# Mutating a minibinder against a Streptomyces rhamnosidase domain protein

The starting design was a 66-residue minibinder that lay along an exposed strand of its target, an alpha-L-rhamnosidase C-terminal domain-containing protein from Streptomyces. Every structure and outcome here was computed, and none was measured in an experiment.

Target sequence: MRPGDAGYRPFTVRPDARTGVDWARTSIRTLRGRASVDWARSGDSLRLAVEVPVGAEAEVHVPAARRRDTTAPHWAEYVRSEPGHVVYRVPHGRWEFAAKAESG

Starting binder: QIIEPPDTPGEPAILDIEMRTRGDGARRAAAASVRHRARRAISARVEIDGDRVRLHFVLSLTPPNQ

Predicted starting complex, target first:
């Protein structure tokens, strides 16, 4: 039995900052480990802290219009941009992202 | 605002959420969260204190019905 030689699907992190919520802290404990997401709005920016357990990866959907409106950790891999968010992939660890709100 | 674990049917999960709502939206946010997870929750606990909402779910990641 070898951890990591099976194709693990990543945790998906998708904050919804449009719900009239100023900040949220979410934690999920599974047999594959504990992941957490903390986000907070401050003015026209959003901070997003993600914790990914050993043996897992995460796809992080950062709410932003363009990649240049995000700040991502050096080790985060840019995957793609979609309407309303920019997708990064991170390995296990603790990671912080930032985003500027879409003008409006 | 949601973490989705890897697709692992039948595994249990414990989901804890704390959030701060703007204005009088705490009941709506709590109700929406419960409604969203109702079919997978073995248990759910909701605490509302002013503009703060805490939710605790025990979920079963059971395969979807065919």
């Amino acid at each position: 039995m070898r951890p990591g030689d099976a194709g693990y699907r990543p945790f998906t992190v998708r904050p919804d900052a449009r719900t009239g919520v100023d900040w949220a802290r979410t934690s999920i404990r599974t047999l594959r480990g504990r992941a957490s997401v903390d986000w907070a709005r401050s003015g026209d920016s959003l901070r997003l802290a993600v914790e990914v357990p050993v043996g897992a990866e995460a796809e992080v959907h950062v709410p932003a219009a363009r990649r240049r409106d995000t700040t991502a950790p050096h080790w985060a891999e840019y995957v793609r941009s979609e309407p309303g968010h920019v997708v990064y992939r991170v390995p296990h660890g603790r990671w912080e992202f930032a985003a500027k709100a879409e003008s409006g | 605002q949601i973490i989705e674990p890897p697709d692992t049917p039948g595994e249990p999960a414990i989901l804890d959420i704390e959030m701060r709502t703007r204005g009088d939206g705490a009941r709506r946010a709590a109700a929406a969260s419960v409604r969203h997870r109702a079919r997978r929750a073995i248990s759910a606990r909701v605490e509302i204190d002013g503009d703060r909402v805490r939710l605790h779910f025990v979920l079963s990641l059971t395969p979807p019905n065919q």

The binder's first strand paired with the target through backbone hydrogen bonds, running from target Arg29 to Asp22. Along it, binder Leu15, Ile17 and Met19 rested on target Ile28, Thr26 and Val21, respectively. The binder's N-terminal loop lay alongside target Thr12 and Arg14, tucking its Ile3 against a largely hydrophobic patch.

Each variant was made from, and compared with, the best design so far, called the template.

## Ile3→Ser and Met19→Asp

The first variant changed binder Ile3, which sat among target Phe11, Thr26, Ile28 and Val37, and binder Met19, which touched target Val21 and Ala24. Computed binding fell sharply, and the variant could not be placed reliably on the target. Trading hydrophobic side chains for small polar ones probably removed important packing, though either mutation could have been responsible.

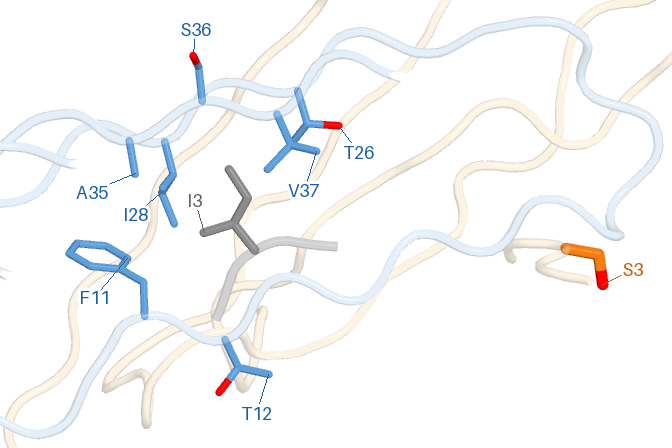
Ile3→Ser near target Phe11, Thr26, Ile28 and Val37, with the variant overlaid on the template's pose (old side chain gray, new one orange, target residues blue). Throughout, dashed lines are the polar contacts of just the one model drawn; the discussion ignores those that don't recur across predictions.

## Leu15→His

Binder Leu15, in the pairing strand, rested against target Ile28. Histidine here was predicted to destabilize the complex. It still reached Ile28 and also touched target Thr26, but a polar ring is probably a poorer partner for isoleucine than leucine is.

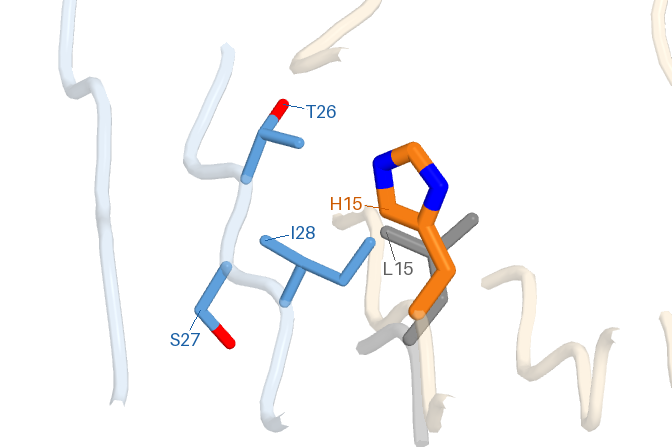
Leu15→His beside target Thr26, Ser27 and Ile28.

## Leu15→Ala and Arg22→Lys

This variant shortened the binder residue facing target Ile28 and also changed binder Arg22, which made a salt bridge with target Asp22 and a backbone hydrogen bond with target Gly20. The pair was predicted to be strongly deleterious. Lysine preserved both interactions, whereas alanine only grazed target Ser27 and Ile28. Lost packing at position 15 is the likelier cause, although the mutations were not separated.

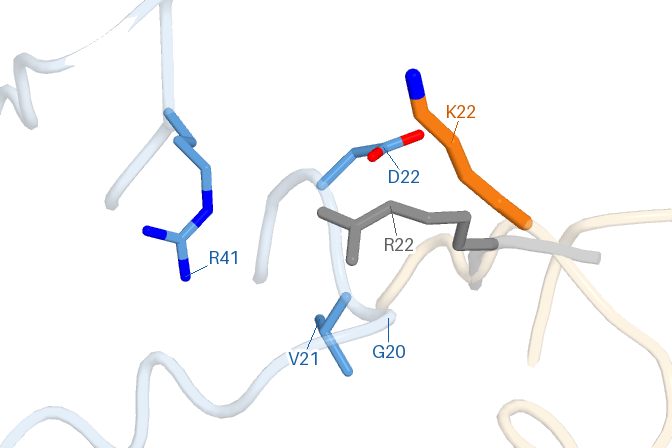
Arg22→Lys with target Gly20, Val21 and Asp22.

## Glu4→Met and Ala13→Gly

Binder Glu4 bonded to target Thr12 through its backbone, and binder Ala13 touched target Ile28. Changing both left computed binding about level. Met4 kept the backbone bond, while Gly13 gave up Ile28 and merely brushed target Arg29. Neither the glutamate's charge nor the alanine's methyl group seemed essential.

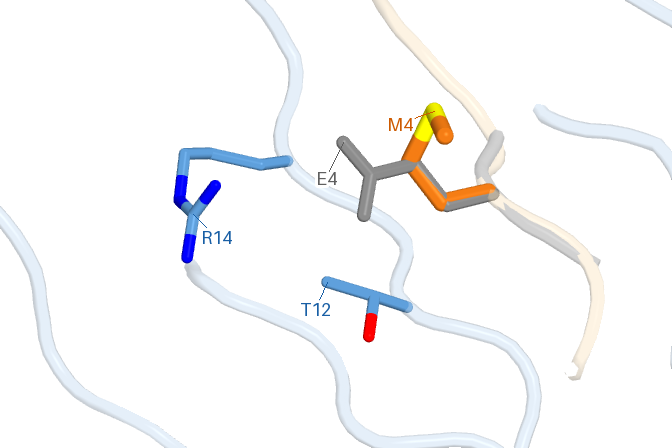
Glu4→Met next to target Thr12 and Arg14.

## Met19→Ile

Binder Met19, whose side chain lay on target Val21 and Ala24, was now changed alone. The result was a large predicted destabilization, with no dependable pose. Isoleucine is hydrophobic too, so shape may matter here: methionine is long and flexible, while isoleucine branches close to the backbone. The earlier aspartate also lacked methionine's reach.

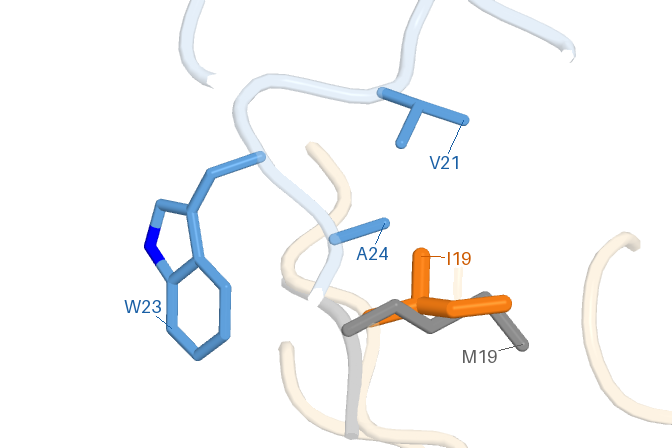
Met19→Ile near target Val21, Trp23 and Ala24.

## Glu18→Leu

Binder Glu18 lay against target Trp23 and held target Arg25 by both a backbone hydrogen bond and a salt bridge. Leucine was predicted to be neutral. It retained the backbone bond and the tryptophan contact, suggesting that the salt bridge added little, as is common for charge pairs exposed to water.

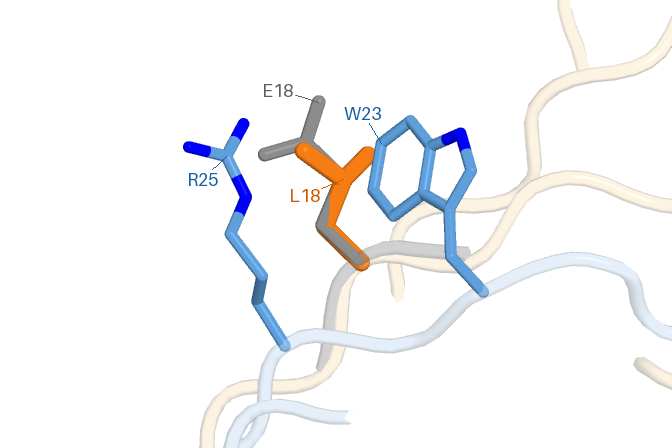
Glu18→Leu with target Trp23 and Arg25.

## Pro6→Phe

In the binder's N-terminal loop, Pro6 nestled against target Arg9, Phe11 and Arg32. With phenylalanine in its place, computed binding hardly moved. The new ring touched target Pro10 instead, so one surface contact may simply have replaced another.

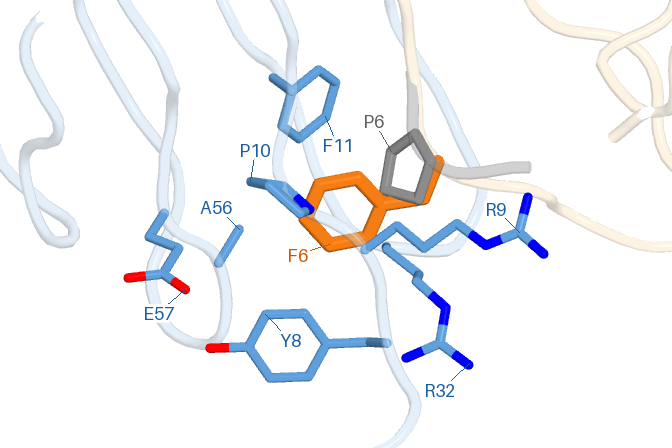
Pro6→Phe among target Arg9, Pro10, Phe11 and Arg32.

## Glu4→Ile and Arg20→Val

Both binder positions made backbone hydrogen bonds, Glu4 with target Thr12 and Arg20 with target Asp22 and Trp23. Arg20 also lay against the tryptophan. Together the mutations were predicted to destabilize the complex severely, and no trustworthy pose emerged. Valine may have been too short to cover Trp23, or the branched isoleucine may have disturbed the loop.

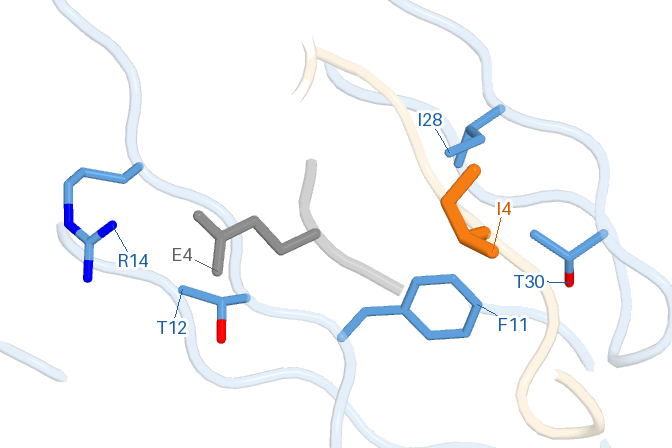
Glu4→Ile near target Phe11, Thr12 and Arg14, with the variant overlaid on the template's pose.

## Asp24→Gly and Arg52→Ile

Binder Asp24 sat in a loop with no lasting target contact, while binder Arg52 reached from the third strand to target Trp23. The combination was predicted to be neutral. Gly24 stayed clear of the target and Ile52 still met the tryptophan, so that contact apparently did not require a positive charge.

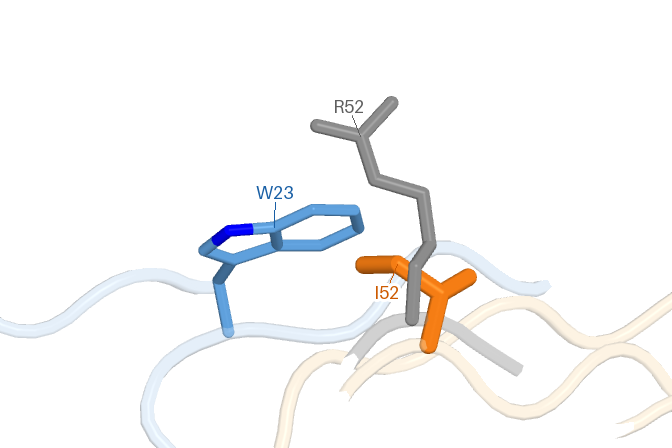
Arg52→Ile beside target Trp23.

## Ala13→Asp

This mutation put a charge where binder Ala13 touched target Ile28. Computed binding was essentially unchanged. Aspartate contacted both Ile28 and target Thr30. Since glycine had also been tolerated, position 13 probably lies at a forgiving edge of the hydrophobic patch.

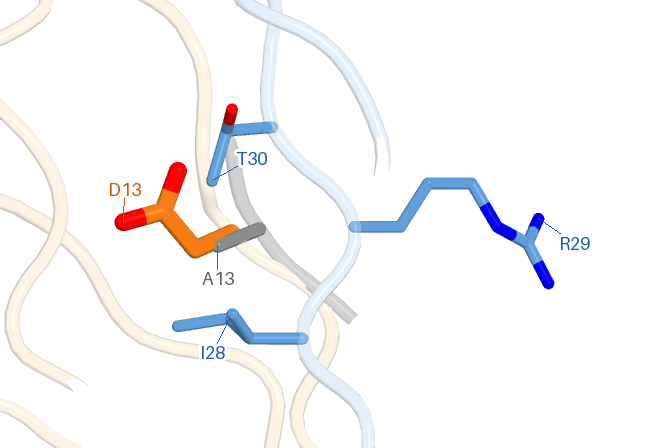
Ala13→Asp with target Ile28, Arg29 and Thr30.

## Glu18→Leu and Arg20→Leu

Binder Glu18 and Arg20 both touched target Trp23 and both took part in the strand pairing. Making them leucines sent computed binding steeply down and left the pose uncertain. Glu18→Leu had been neutral alone, which points to Arg20→Leu or to the combination. Arginine's long, flat-ended side chain may suit the tryptophan better than either leucine or valine.

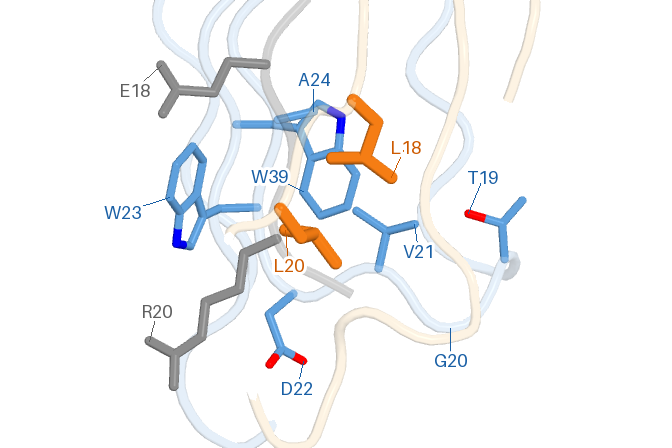
Glu18→Leu and Arg20→Leu near target Asp22, Trp23 and Ala24, with the variant overlaid on the template's pose.

## Arg37→Tyr

Arg37, in the binder's helix, had no persistent contact with the target. Tyrosine here was predicted to stabilize the complex, and this variant became the template. Tyr37 did not engage the target either. Elsewhere, binder Ile2 settled against target Arg14 and binder Leu61 against target Thr30, while binder Gln1 left target Pro15. These shifts do not clearly explain the gain, which may have come through the binder's own fold.

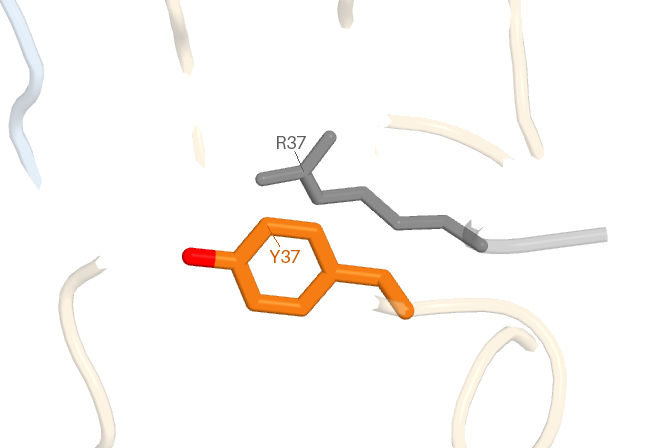
Arg37→Tyr, with no target residue near enough to be shown.

## Ile2→Glu and Thr8→Ile

In the new template, binder Ile2 touched target Arg14 and bonded to its backbone, and binder Thr8 rested on target Leu31. Computed binding went up with this pair, which was carried forward alongside Tyr37.

Glu2 kept the backbone bond, lay against target Thr26, and hydrogen-bonded to target Trp39 and the backbone of target Asp16. Ile8 contacted target Arg32. A carboxylate can accept hydrogen bonds that an isoleucine side chain cannot, which plausibly secured the N-terminus, but Ile8 may share the credit.

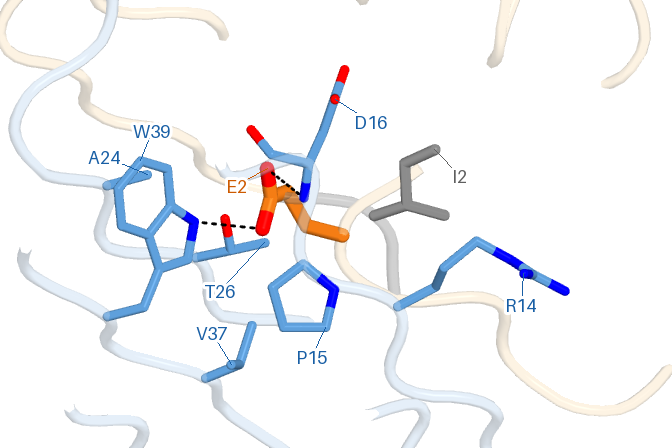
Ile2→Glu among target Arg14, Asp16, Thr26 and Trp39.

## Leu15→Glu

Binder Leu15, still resting on target Ile28, was replaced with an acidic residue. This was predicted to be highly deleterious. Glutamate touched target Thr26 and Ile28, as histidine had, but shielding a charge from water against a hydrophobic surface is costly. Taken with the histidine and alanine variants, the result suggests that this position needs both bulk and nonpolar character.

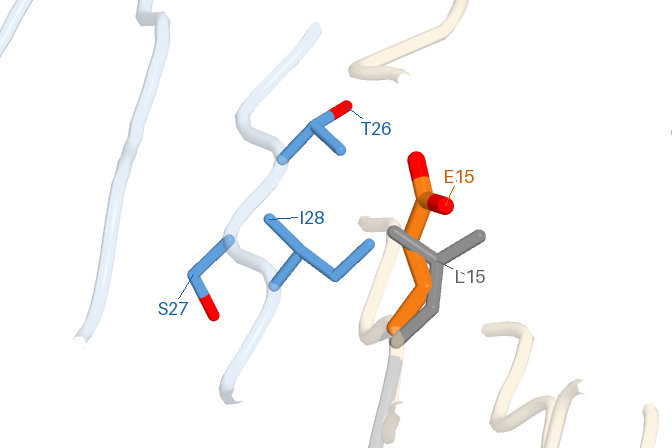
Leu15→Glu beside target Thr26, Ser27 and Ile28.

## Arg52→Lys and Leu61→Val

Binder Arg52 lay on target Trp23, and binder Leu61 made only glancing contact with target Thr30. Computed binding went down when both were changed. Lys52 stayed on the tryptophan, while Val61 had no lasting target contact. The earlier tolerance of isoleucine at 52 hints at Leu61→Val, but such small contact changes leave the cause unsettled.

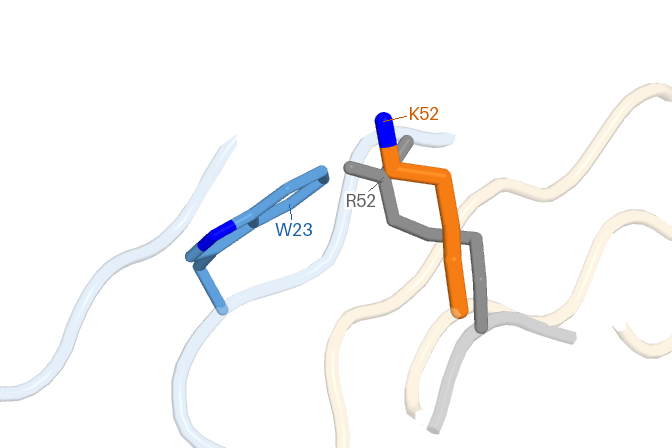
Arg52→Lys next to target Trp23.

## Glu4→Thr

Binder Glu4, with its backbone hydrogen bond to target Thr12, was changed alone this time. Threonine was predicted to destabilize the complex. The bond disappeared, and the residue no longer held steady contact with the target. Threonine and isoleucine both branch at the first side-chain carbon, unlike glutamate and the tolerated methionine, so branching there may disturb this loop.

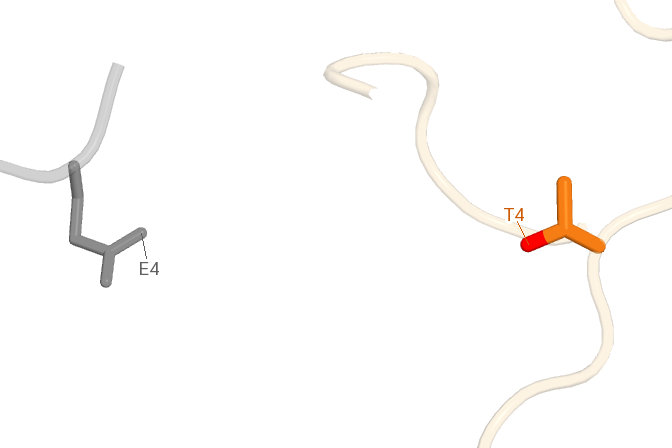
Glu4→Thr, with the template overlaid on the variant's pose and no target residue close enough to draw.

## Ile14→Leu

Binder Ile14 paired with the backbone of target Arg29 and also leaned against that residue. The swap to leucine was predicted to be neutral. Both interactions survived, presumably because a similarly sized hydrocarbon could do the same job.

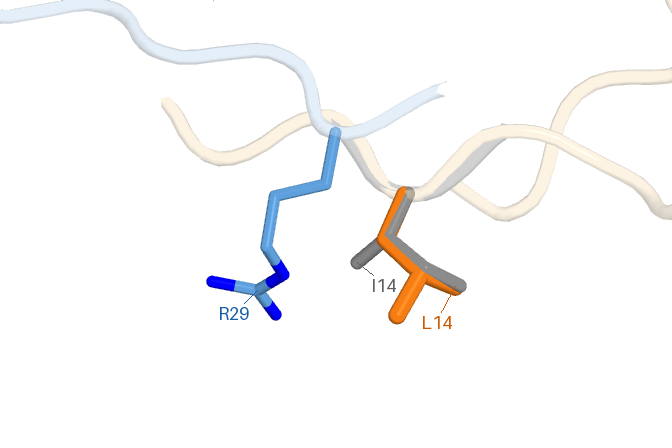
Ile14→Leu beside target Arg29.

## Glu11→Gln

Binder Glu11 touched target Leu31, and its original salt bridge with target Arg32 was absent from this template. Removing its charge made no clear difference to computed binding. Glutamine stayed against Leu31, a contact that probably relies on the carbon chain the two residues share.

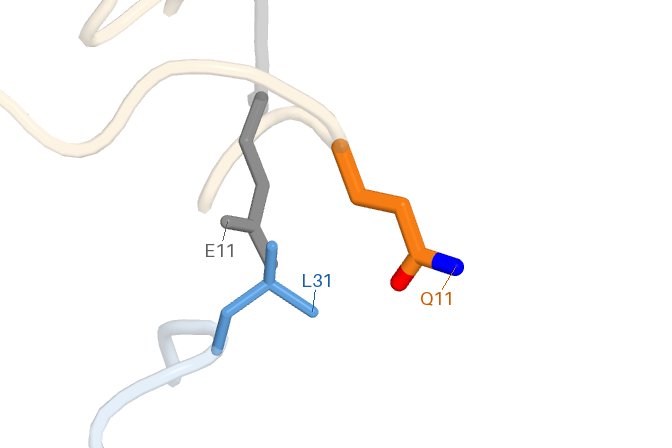
Glu11→Gln next to target Leu31.

## Arg22→Leu

Binder Arg22 lay against target Gly20, bonded to its backbone, and made a salt bridge with target Asp22. Leucine was predicted to leave the complex about as stable as before. It kept the backbone bond and touched both target residues, while binder Arg20 formed a salt bridge with target Asp22, perhaps compensating for the lost one.

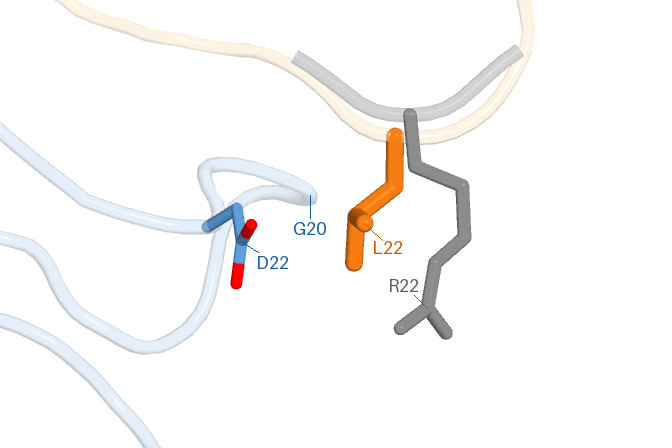
Arg22→Leu with target Gly20 and Asp22.

## The resulting design

The best design carried Ile2→Glu, Thr8→Ile and Arg37→Tyr. Its computed binding was far above that of the starting design, and its interface was modelled with confidence.

Final binder: QEIEPPDIPGEPAILDIEMRTRGDGARRAAAASVRHYARRAISARVEIDGDRVRLHFVLSLTPPNQ

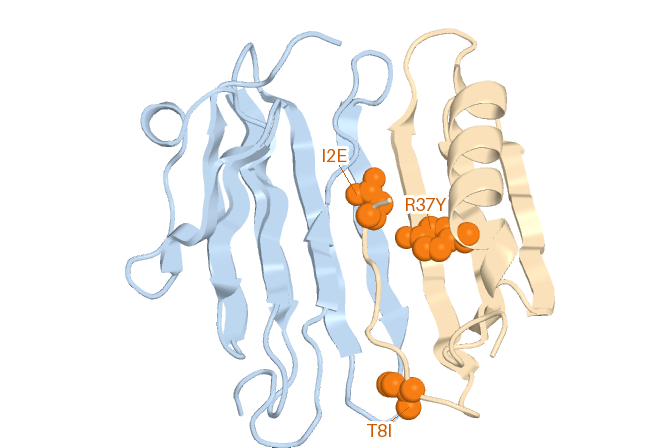
The final complex, with the target in pale blue, the binder in pale orange and the mutated side chains as orange spheres.

## What this target wants from a binder

The predictions favor a binder strand paired with the target from Asp22 to Arg29, together with an N-terminal loop whose backbone bonds to target Thr12 and Arg14. Within the strand, they favor a bulky nonpolar leucine at binder position 15 against target Ile28, and a long, flexible methionine at 19 over target Val21 and Ala24. Binder Ile3 in the hydrophobic patch and Arg20 on target Trp23 also look worth keeping, though each was changed only alongside another mutation.

The predicted gains came from tyrosine at binder position 37, away from the interface, and from hydrogen-bonding Glu2 combined with Ile8. Binder positions 6, 11, 13, 14, 18 and 22 tolerated substitution, and the salt bridges at 18 and 22 each appeared dispensable.

The predictions argue against small, polar or charged residues at binder position 15, shorter side chains at 19 and probably 20, and branching next to the backbone at 4.